User: The target is cobalt-precorrin 5A hydrolase from Actinomycetospora, or possibly one domain of it. Where does this 94-residue minibinder sit on it?

Target sequence: MLVLGVGIEPGTPLAHLADAVDALGLDGFAVVATIDIRAGEPAVAALAGDRLLRVYPAAVLDTVDVPHPSPVVRRLTGTGSVAEAAAILAAREVGEGVLVTPKQRGRGVTVAVAR

Starting binder sequence: NEELVRRYEEAGGSPRAKAREIAQMPYPEGHAVLKRDLVELFRLYQESRRRGASPAEVRRLRRAVESVDKVIAIWSEIMREPFAAAGTSPPASQ

The two are predicted to dock like this:
């Protein structure tokens, strides 16, 4: 069961998120995970659809060791990583909590995959 | 499905006008309409790519998704409210 972690700038169009997800070449994913302050973004809502959406506060995300922490993301969100940390946390709930694809940058969006 | 796609093809030329039209509804109703439209257009777009639809059909569906993206952005500005999502976690931890 794959988990898609998403970090997104406010107002990023769904088309940009979709391009980033398409580039991952996934066969499928069951869970979308992100930071709580971005749960209401239209792109996140539409991508998630009927899938399970997991959200986490910045302080919880910040407890996760990730390979690619970002000072910019820390300034914007209060945690050094959203996509990787959220993916790992949600994957711990449903599987091993292992990062499969480290963060990949798109236009206003970052995605990561965990199981 | 065809009527939805045509509607957002038209809205792509005047996304602010479409956003104002939807802003005439109460917030929960406008939110539900836009969410449903975005989800359905995205599903159609992704299905067209999976089945190898013609490039013209894929481009048409992609443009419709982009149009609803624009309408949502403008609608959110007009309503001065973020686009809410179901199932959000409790507010910030310590």
């Amino acid at each position: 069961m794959l988990v898609l972690g998403v970090g997104i700038e406010p107002g990023t169009p769904l088309a940009h998120l979709a391009d980033a997800v398409d580039a991952l070449g996934l066969d499928g994913f069951a869970v979308v995970a992100t930071i709580d302050i971005r749960a209401g973004e239209p792109a996140v809502a539409a991508l998630a659809g009927d899938r399970l959406l997991r959200v986490y506060p910045a302080a919880v995300l910040d407890t996760v060791d990730v390979p690619h922490p970002s000072p910019v993301v820390r300034r914007l969100t209060g945690t050094g990583s959203v996509a990787e940390a959220a993916a790992i946390l949600a994957a711990r709930e449903v599987g091993e909590g292992v990062l499969v694809t480290p963060k990949q940058r798109g236009r206003g969006v970052t995605v990561a995959v965990a199981r | 499905n065809e009527e939805l796609v045509r509607r957002y093809e038209e809205a792509g030329g005047s996304p602010r006008a479409k956003a104002r039209e939807i802003a005439q509804m109460p917030y929960p109703e406008g939110h539900a309409v836009l969410k449903r439209d975005l989800v359905e257009l995205f599903r159609l777009y992704q299905e067209s790519r999976r089945r190898g639809a013609s490039p013209a059909e894929v481009r048409r569906l992609r443009r419709a998704v982009e149009s609803v993206d624009k309408v949502i952005a403008i609608w959110s500005e007009i309503m001065r409210e973020p686009f809410a999502a179901a199932g959000t976690s409790p507010p910030a931890s310590q």

Advisor: On a mostly helical patch, where target Pro13, Leu14, Ala15, Ala18, Pro42, Ala46 and Leu47 form a nonpolar surface beside the acidic Asp19 and Asp22. The binder meets it mainly with helices 3 and 4. Binding is judged from modelled interfaces, so structures and outcomes alike are computed, not measured. Each design is built on the best so far, called the reference, and compared with it.

User: Is the Q46G+Q94V design predicted to bind less or more avidly than the starting binder?

Advisor: Less avidly, so the start remains the reference. Neither binder Gln46 in helix 3 nor Gln94 at the C terminus touches the target steadily, yet this design cannot be placed reliably. Glycine may destabilize the helix, but the two mutations are not tested separately.

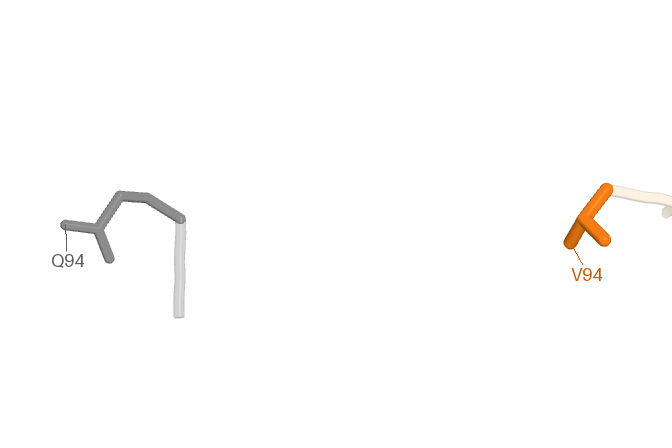
Q94V, overlaid on the reference pose, with the old side chain gray and the new one orange; target residues, blue in other close-ups, are too distant to appear. Each close-up shows one of several predicted models, with close polar atoms joined by dashes; the text follows the consensus of the predictions, so the two can differ.

User: Should I expect S14D+S48A to leave binding intact, or change it?

Advisor: Expect a change for the better, making this the reference. Binder positions 14, in a loop, and 48, in helix 3, have no lasting target contact before or after. The binder shifts, and its Arg62 stops resting against target Ala15. Alanine may stabilize the helix, but the contacts do not explain the gain, and neither mutation can take sole credit.

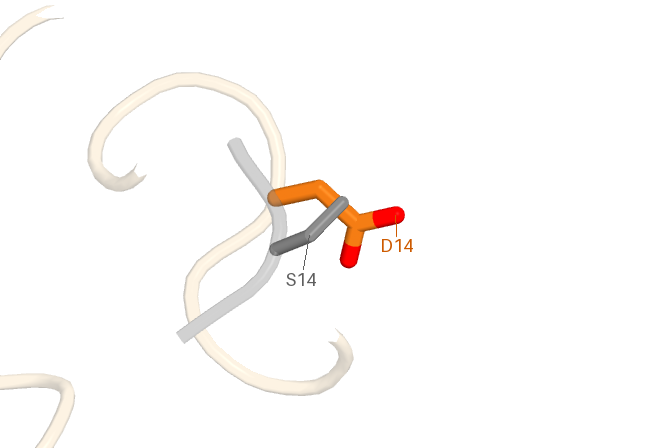
S14D, with no target residue near enough to draw.

User: With A84N, does the binder become less sticky toward the target?

Advisor: Yes, far less sticky in the prediction. In the reference, binder loop residue Ala84 lies against target Glu41; with asparagine, no dependable binding arrangement emerges. A larger, polar side chain may fit poorly where this loop approaches the target.

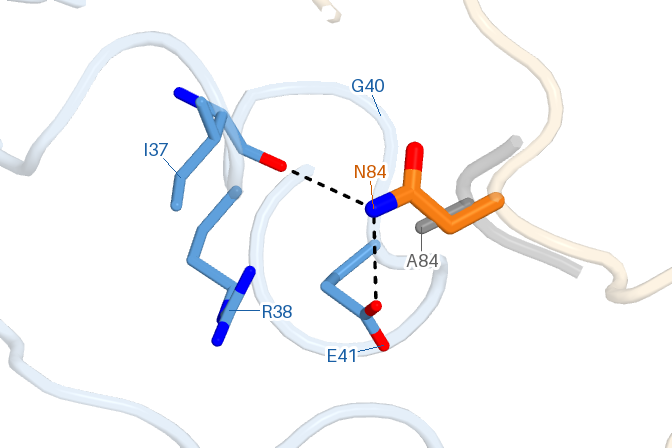
A84N beside target Ile37, Arg38, Gly40 and Glu41.

User: Does the D69W design bind less or more avidly than the reference?

Advisor: Much less avidly, as modelled. Binder Asp69, in helix 4, nestles against target Pro13 and Leu14 and hydrogen-bonds to the backbone of Leu14 and Ala15. A carboxylate suits the exposed backbone NH groups at the start of a helix. Tryptophan is bulky and cannot accept those bonds, which may be why the binder's placement becomes uncertain.

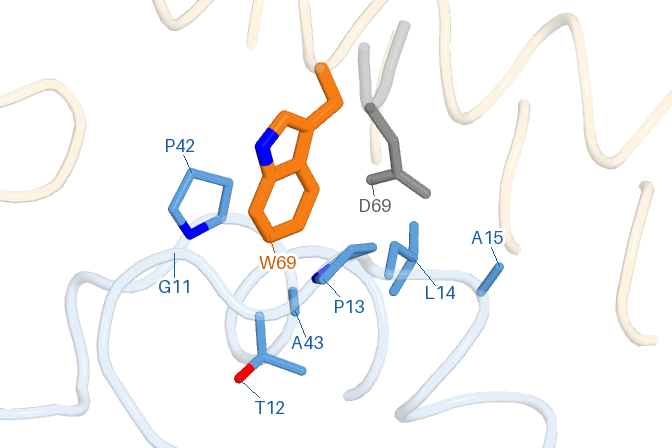
D69W among target residues including Pro13, Leu14, Ala15 and Pro42.

User: Would I72Q preserve binding, or change it?

Advisor: It changes predicted binding greatly, for the worse. Binder Ile72, in helix 4, only grazes target Pro42 in the reference, but with glutamine there is no convincing fit. So light a contact hardly explains the loss; isoleucine may also support the binder's own nonpolar packing.

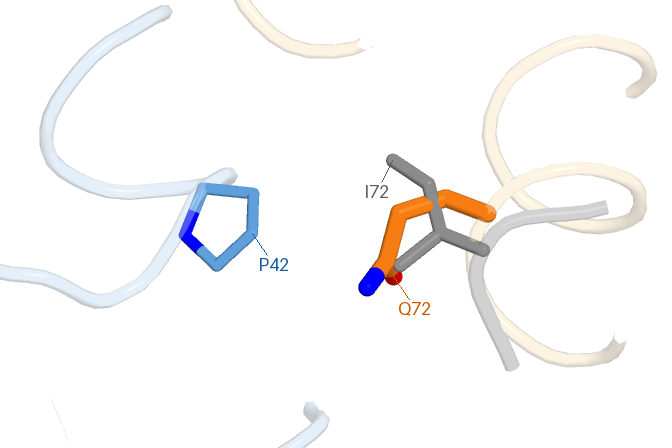
I72Q next to target Pro42.

User: Does V33Q make the binder less sticky?

Advisor: No, it is predicted to be stickier, and V33Q joins S14D+S48A in the reference. Binder position 33 is in helix 3, and neither valine nor glutamine there keeps in contact with the target. The binder settles a different way on the site, but no direct interaction accounts for the improvement.

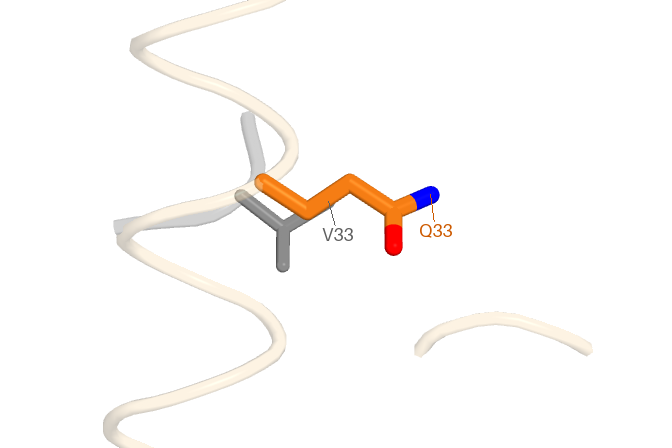
V33Q, with no target residue within drawing distance.

User: Can you tell me whether L38F gives less or more avid binding?

Advisor: Far less avid, by prediction. Binder Leu38, in helix 3, fits among target Leu14, Pro42 and Ala46. Phenylalanine is also nonpolar, yet it leaves the complex poorly defined. Its broad, rigid ring is probably the wrong shape for that space.

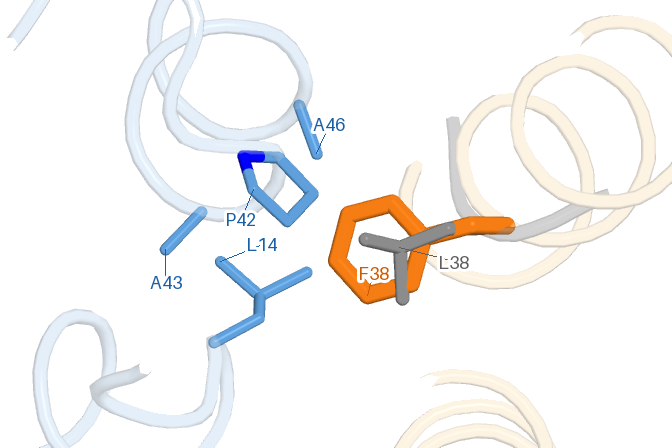
L38F, overlaid on the reference pose, with target Leu14, Pro42, Ala43 and Ala46.

User: Should I expect binding to stay intact with E66F?

Advisor: No, expect it to become much worse. Binder Glu66, in helix 4, just brushes target Ala15, and the phenylalanine design has no trustworthy placement. An aromatic ring might crowd this edge, or the lost charge might matter to the binder itself; the contacts leave that open.

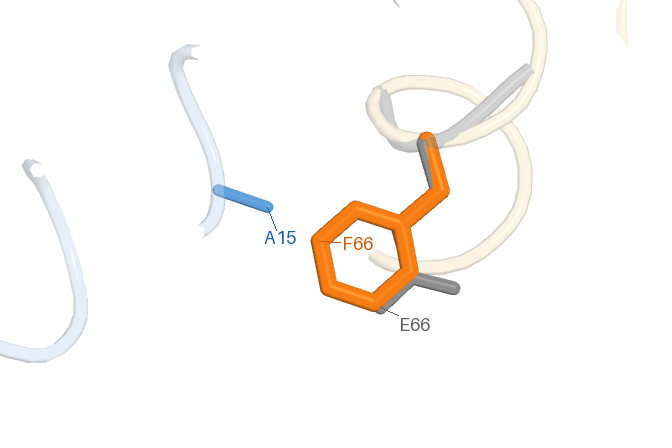
E66F, overlaid on the reference pose, near target Ala15.

User: With L38K, does the binder lose stickiness?

Advisor: Yes, the computed loss is large, and the binder finds no clear seat. Lysine puts a charge where binder Leu38 meets target Leu14, Pro42 and Ala46. Those nonpolar side chains presumably offer nothing to repay the cost of taking that charge out of water.

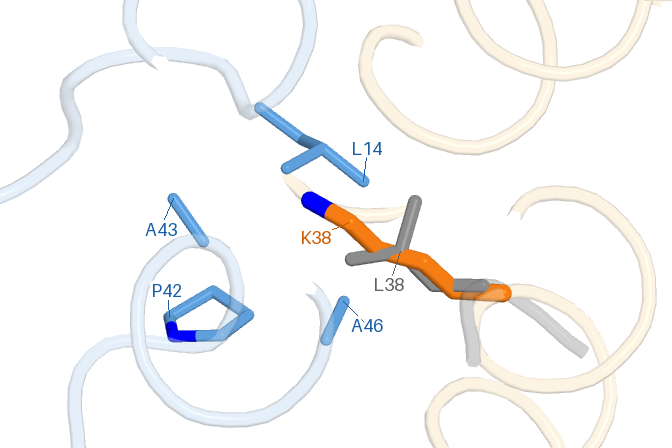
L38K, superposed on the reference pose, with target Leu14, Pro42, Ala43 and Ala46.

User: Is the D69N design a less or more avid binder than the reference?

Advisor: Much less avid in the prediction, with no reliable pose. Asparagine is about the size of binder Asp69 but is neutral, with one accepting oxygen instead of two. This suggests that size alone is insufficient to hold the backbone of target Leu14 and Ala15, and that the charge matters.

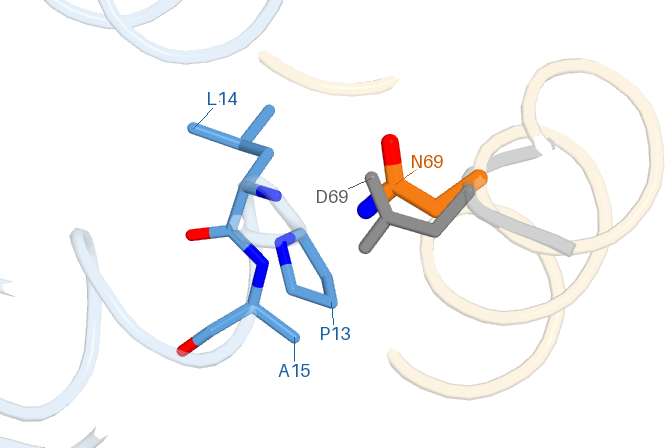
D69N, overlaid on the reference pose, beside target Pro13, Leu14 and Ala15.

User: Does F42W+A84T leave binding intact, or alter it?

Advisor: It alters predicted binding sharply, for the worse. Binder Phe42, in helix 3, covers target Leu14, Ala18, Ala46 and Leu47, while binder Ala84 now lies against target Gly40 and Glu41. With both enlarged, the docking becomes uncertain. Crowding at either position could be responsible.

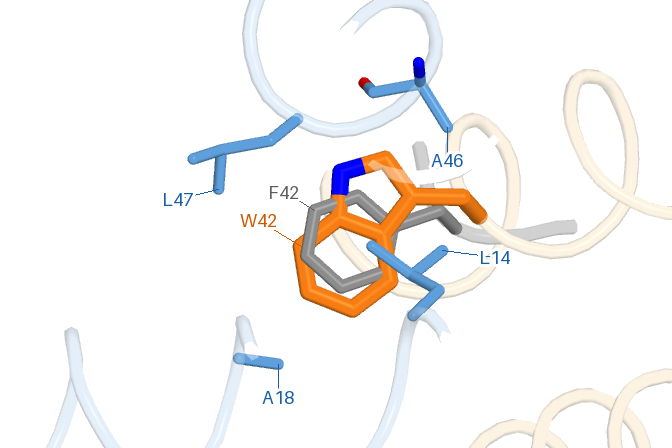
F42W facing target Leu14, Ala18, Ala46 and Leu47.

User: Is the binder less sticky with L38I?

Advisor: Yes, far less sticky, as computed. Isoleucine still reaches target Leu14, Pro42 and Ala46, and binder Arg49 gains packing against target Asp22, but binder Val39 loses touch with target Ala46. Branching closer to the backbone may disturb how helix 3 sits, though these modest changes only partly explain so large a drop.

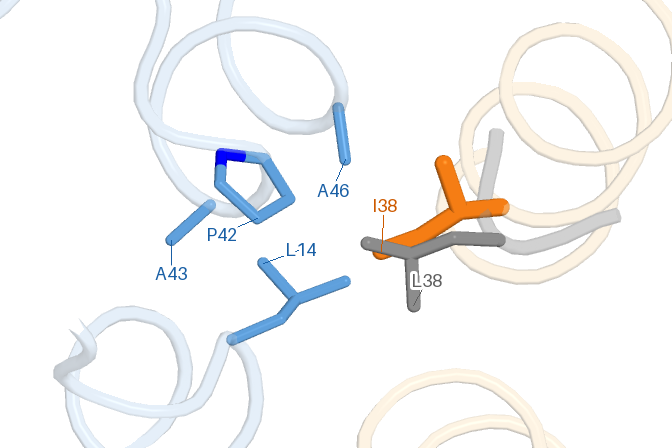
L38I among target Leu14, Pro42, Ala43 and Ala46.

User: Does the K35T design bind less or more avidly?

Advisor: Far more avidly, by prediction, and it becomes the reference. Binder Lys35, in helix 3, only skims target Ala45, whereas threonine sits against target Pro42. Binder His31 gains a hydrogen bond to the backbone of target Gly40, and binder Val39 now reaches target Ala45. Meanwhile, binder Phe83 and Ala84 let go of target Pro42 and Glu41, respectively. The shorter, uncharged side chain plausibly lets helix 3 fit more closely.

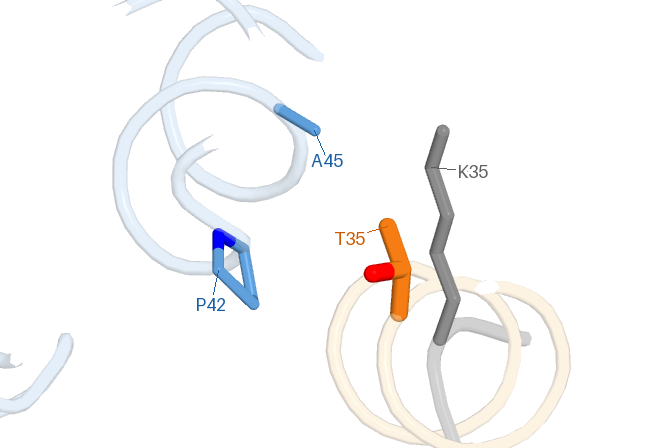
K35T with target Pro42 and Ala45.

User: Should I expect R62H+D69F to preserve binding, or change it?

Advisor: Expect a large change for the worse. In helix 4, binder Arg62 forms a salt bridge with target Asp19, and binder Asp69 holds the backbone of target Leu14 and Ala15. Histidine is shorter and mostly neutral, and a phenyl ring cannot make those hydrogen bonds. No well-defined complex results, and either mutation could contribute.

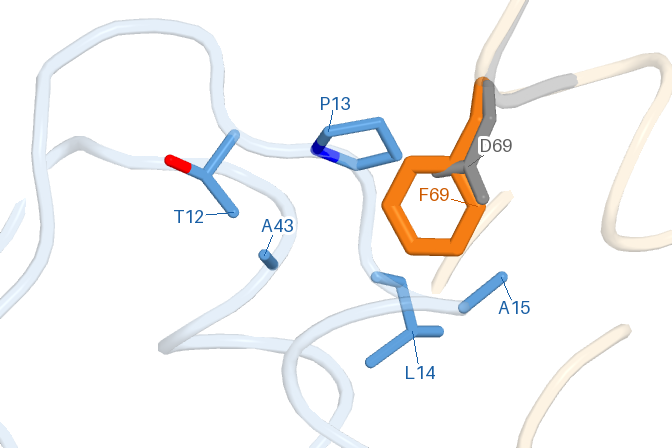
D69F from the paired mutations, overlaid on the reference pose, with target Thr12, Pro13, Leu14, Ala15 and Ala43.

User: With D69F alone, does the binder become less sticky?

Advisor: Yes, predicted stickiness falls steeply, and the placement is again unreliable. Replacing binder Asp69 is therefore enough, even with Arg62 present. Nonpolar bulk beside target Pro13 and Leu14 apparently cannot stand in for the backbone hydrogen bonds.

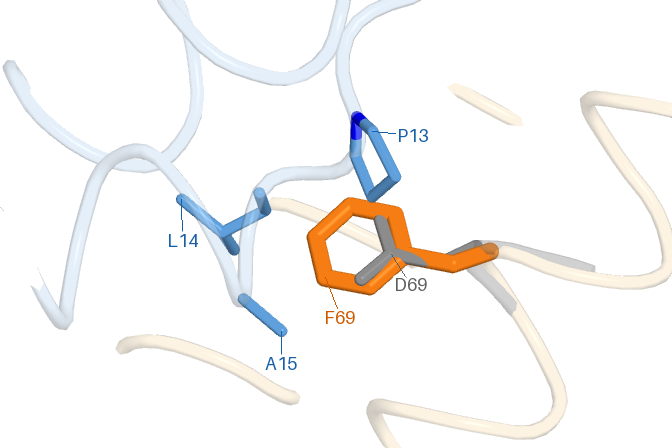
D69F, superposed on the reference pose, beside target Pro13, Leu14 and Ala15.

User: Does H31K+P91S make binding less or more avid?

Advisor: It is modelled as about equally avid, so the reference stays. In helix 3, binder Lys31 keeps the hydrogen bond that histidine makes to the backbone of target Gly40, though not the packing, and binder Thr35 loses contact with target Pro42. Binder loop position 91 has no consistent target contact either way. Position 31 seems to accept more than one hydrogen-bond donor.

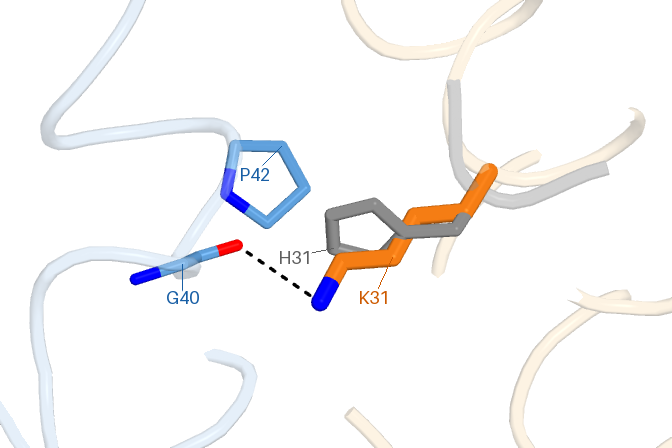
H31K near target Gly40 and Pro42.

User: Would D69E leave binding intact, or change it?

Advisor: It changes it, much for the worse in the prediction. Glutamate keeps the packing against target Pro13 and Leu14 and the backbone bonds to Leu14 and Ala15. However, binder Phe42 loses target Ala18 and Leu47, and binder Arg49 loses its salt bridge to target Asp22. The extra methylene probably preserves the local bonds at the price of displacing helix 3.

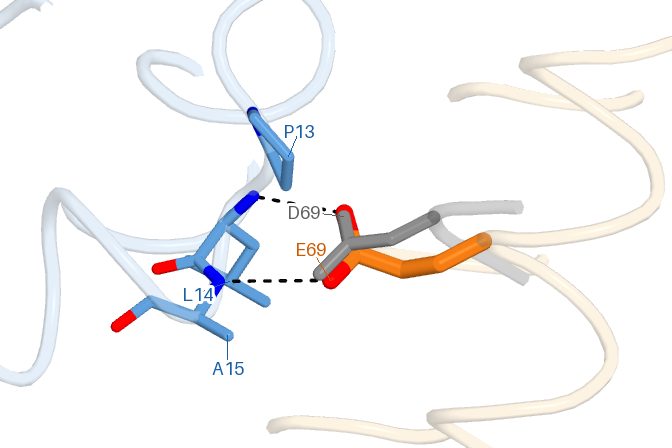
D69E beside target Pro13, Leu14 and Ala15.

User: Does R62H+D69Y leave the binder less sticky?

Advisor: Yes, far less sticky by prediction, with no credible docking. The mutations remove the binder arginine that pairs with target Asp19 and the carboxylate that holds the target backbone. Tyrosine's hydroxyl, on a long neutral ring, is probably a poor substitute. The separate effect of R62H remains unknown.

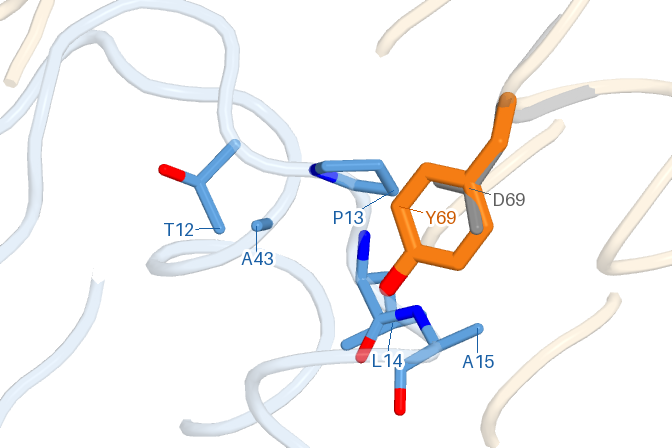
D69Y, overlaid on the reference pose, with target Thr12, Pro13, Leu14, Ala15 and Ala43.

User: Does the F42Y+A92R design bind less or more avidly than the reference?

Advisor: About equally avidly, as computed, so neither mutation is kept. Binder Tyr42 covers target Leu14, Ala18, Ala46 and Leu47 just as phenylalanine does, suggesting that the shared ring does the work. Binder loop position 92 makes no regular target contact as alanine or arginine.

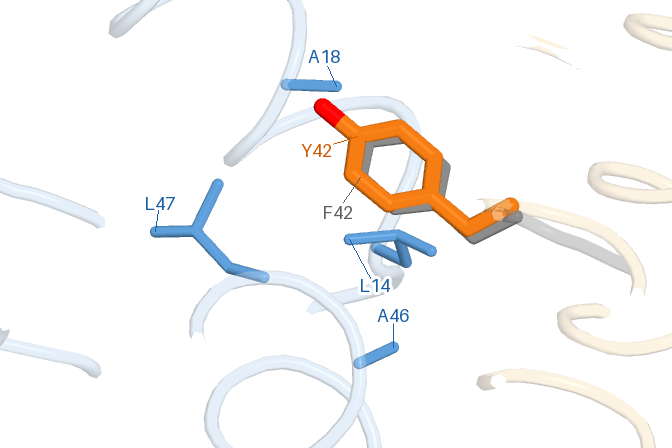
F42Y facing target Leu14, Ala18, Ala46 and Leu47.

User: Which design ranks best overall?

Advisor: The one carrying S14D+V33Q+K35T+S48A. It is predicted to bind far better than the start, and its interface is modelled with confidence.

Its sequence is: NEELVRRYEEAGGDPRAKAREIAQMPYPEGHAQLTRDLVELFRLYQEARRRGASPAEVRRLRRAVESVDKVIAIWSEIMREPFAAAGTSPPASQ

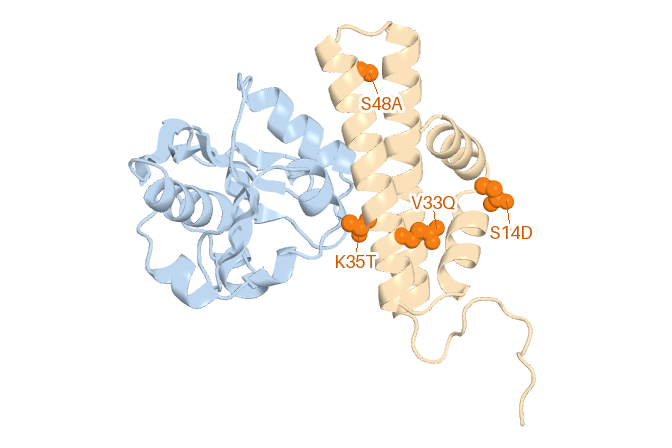
The whole final complex, with the target pale blue, the binder pale orange and the side chains that differ from the start as orange spheres.

User: What does this target want from a binder?

Advisor: The predictions favor closely fitted nonpolar side chains over target Leu14, Pro42 and Ala46. On the binder, that means leucine at 38, in preference to isoleucine, phenylalanine or lysine, and a phenylalanine-sized ring at 42, where tyrosine appears tolerated. Binder Val39, Val65 and Ile72 complete that surface.

They also favor precise polar contacts around it. Binder position 69 calls for aspartate against the backbone of target Leu14 and Ala15, apparently for both its charge and its short reach. Threonine is preferred to lysine at binder position 35, alongside a donor at 31 for the backbone of target Gly40. Binder Arg49 and Arg62 pair with target Asp22 and Asp19, although neither arginine is tested alone.

Predicted binding suffers with glutamine at binder position 72, phenylalanine at 66 or asparagine at 84, so even light contacts deserve care. Above all, the predictions argue against changing the shape or charge of binder Leu38 and Asp69, where even close chemical relatives fare far worse.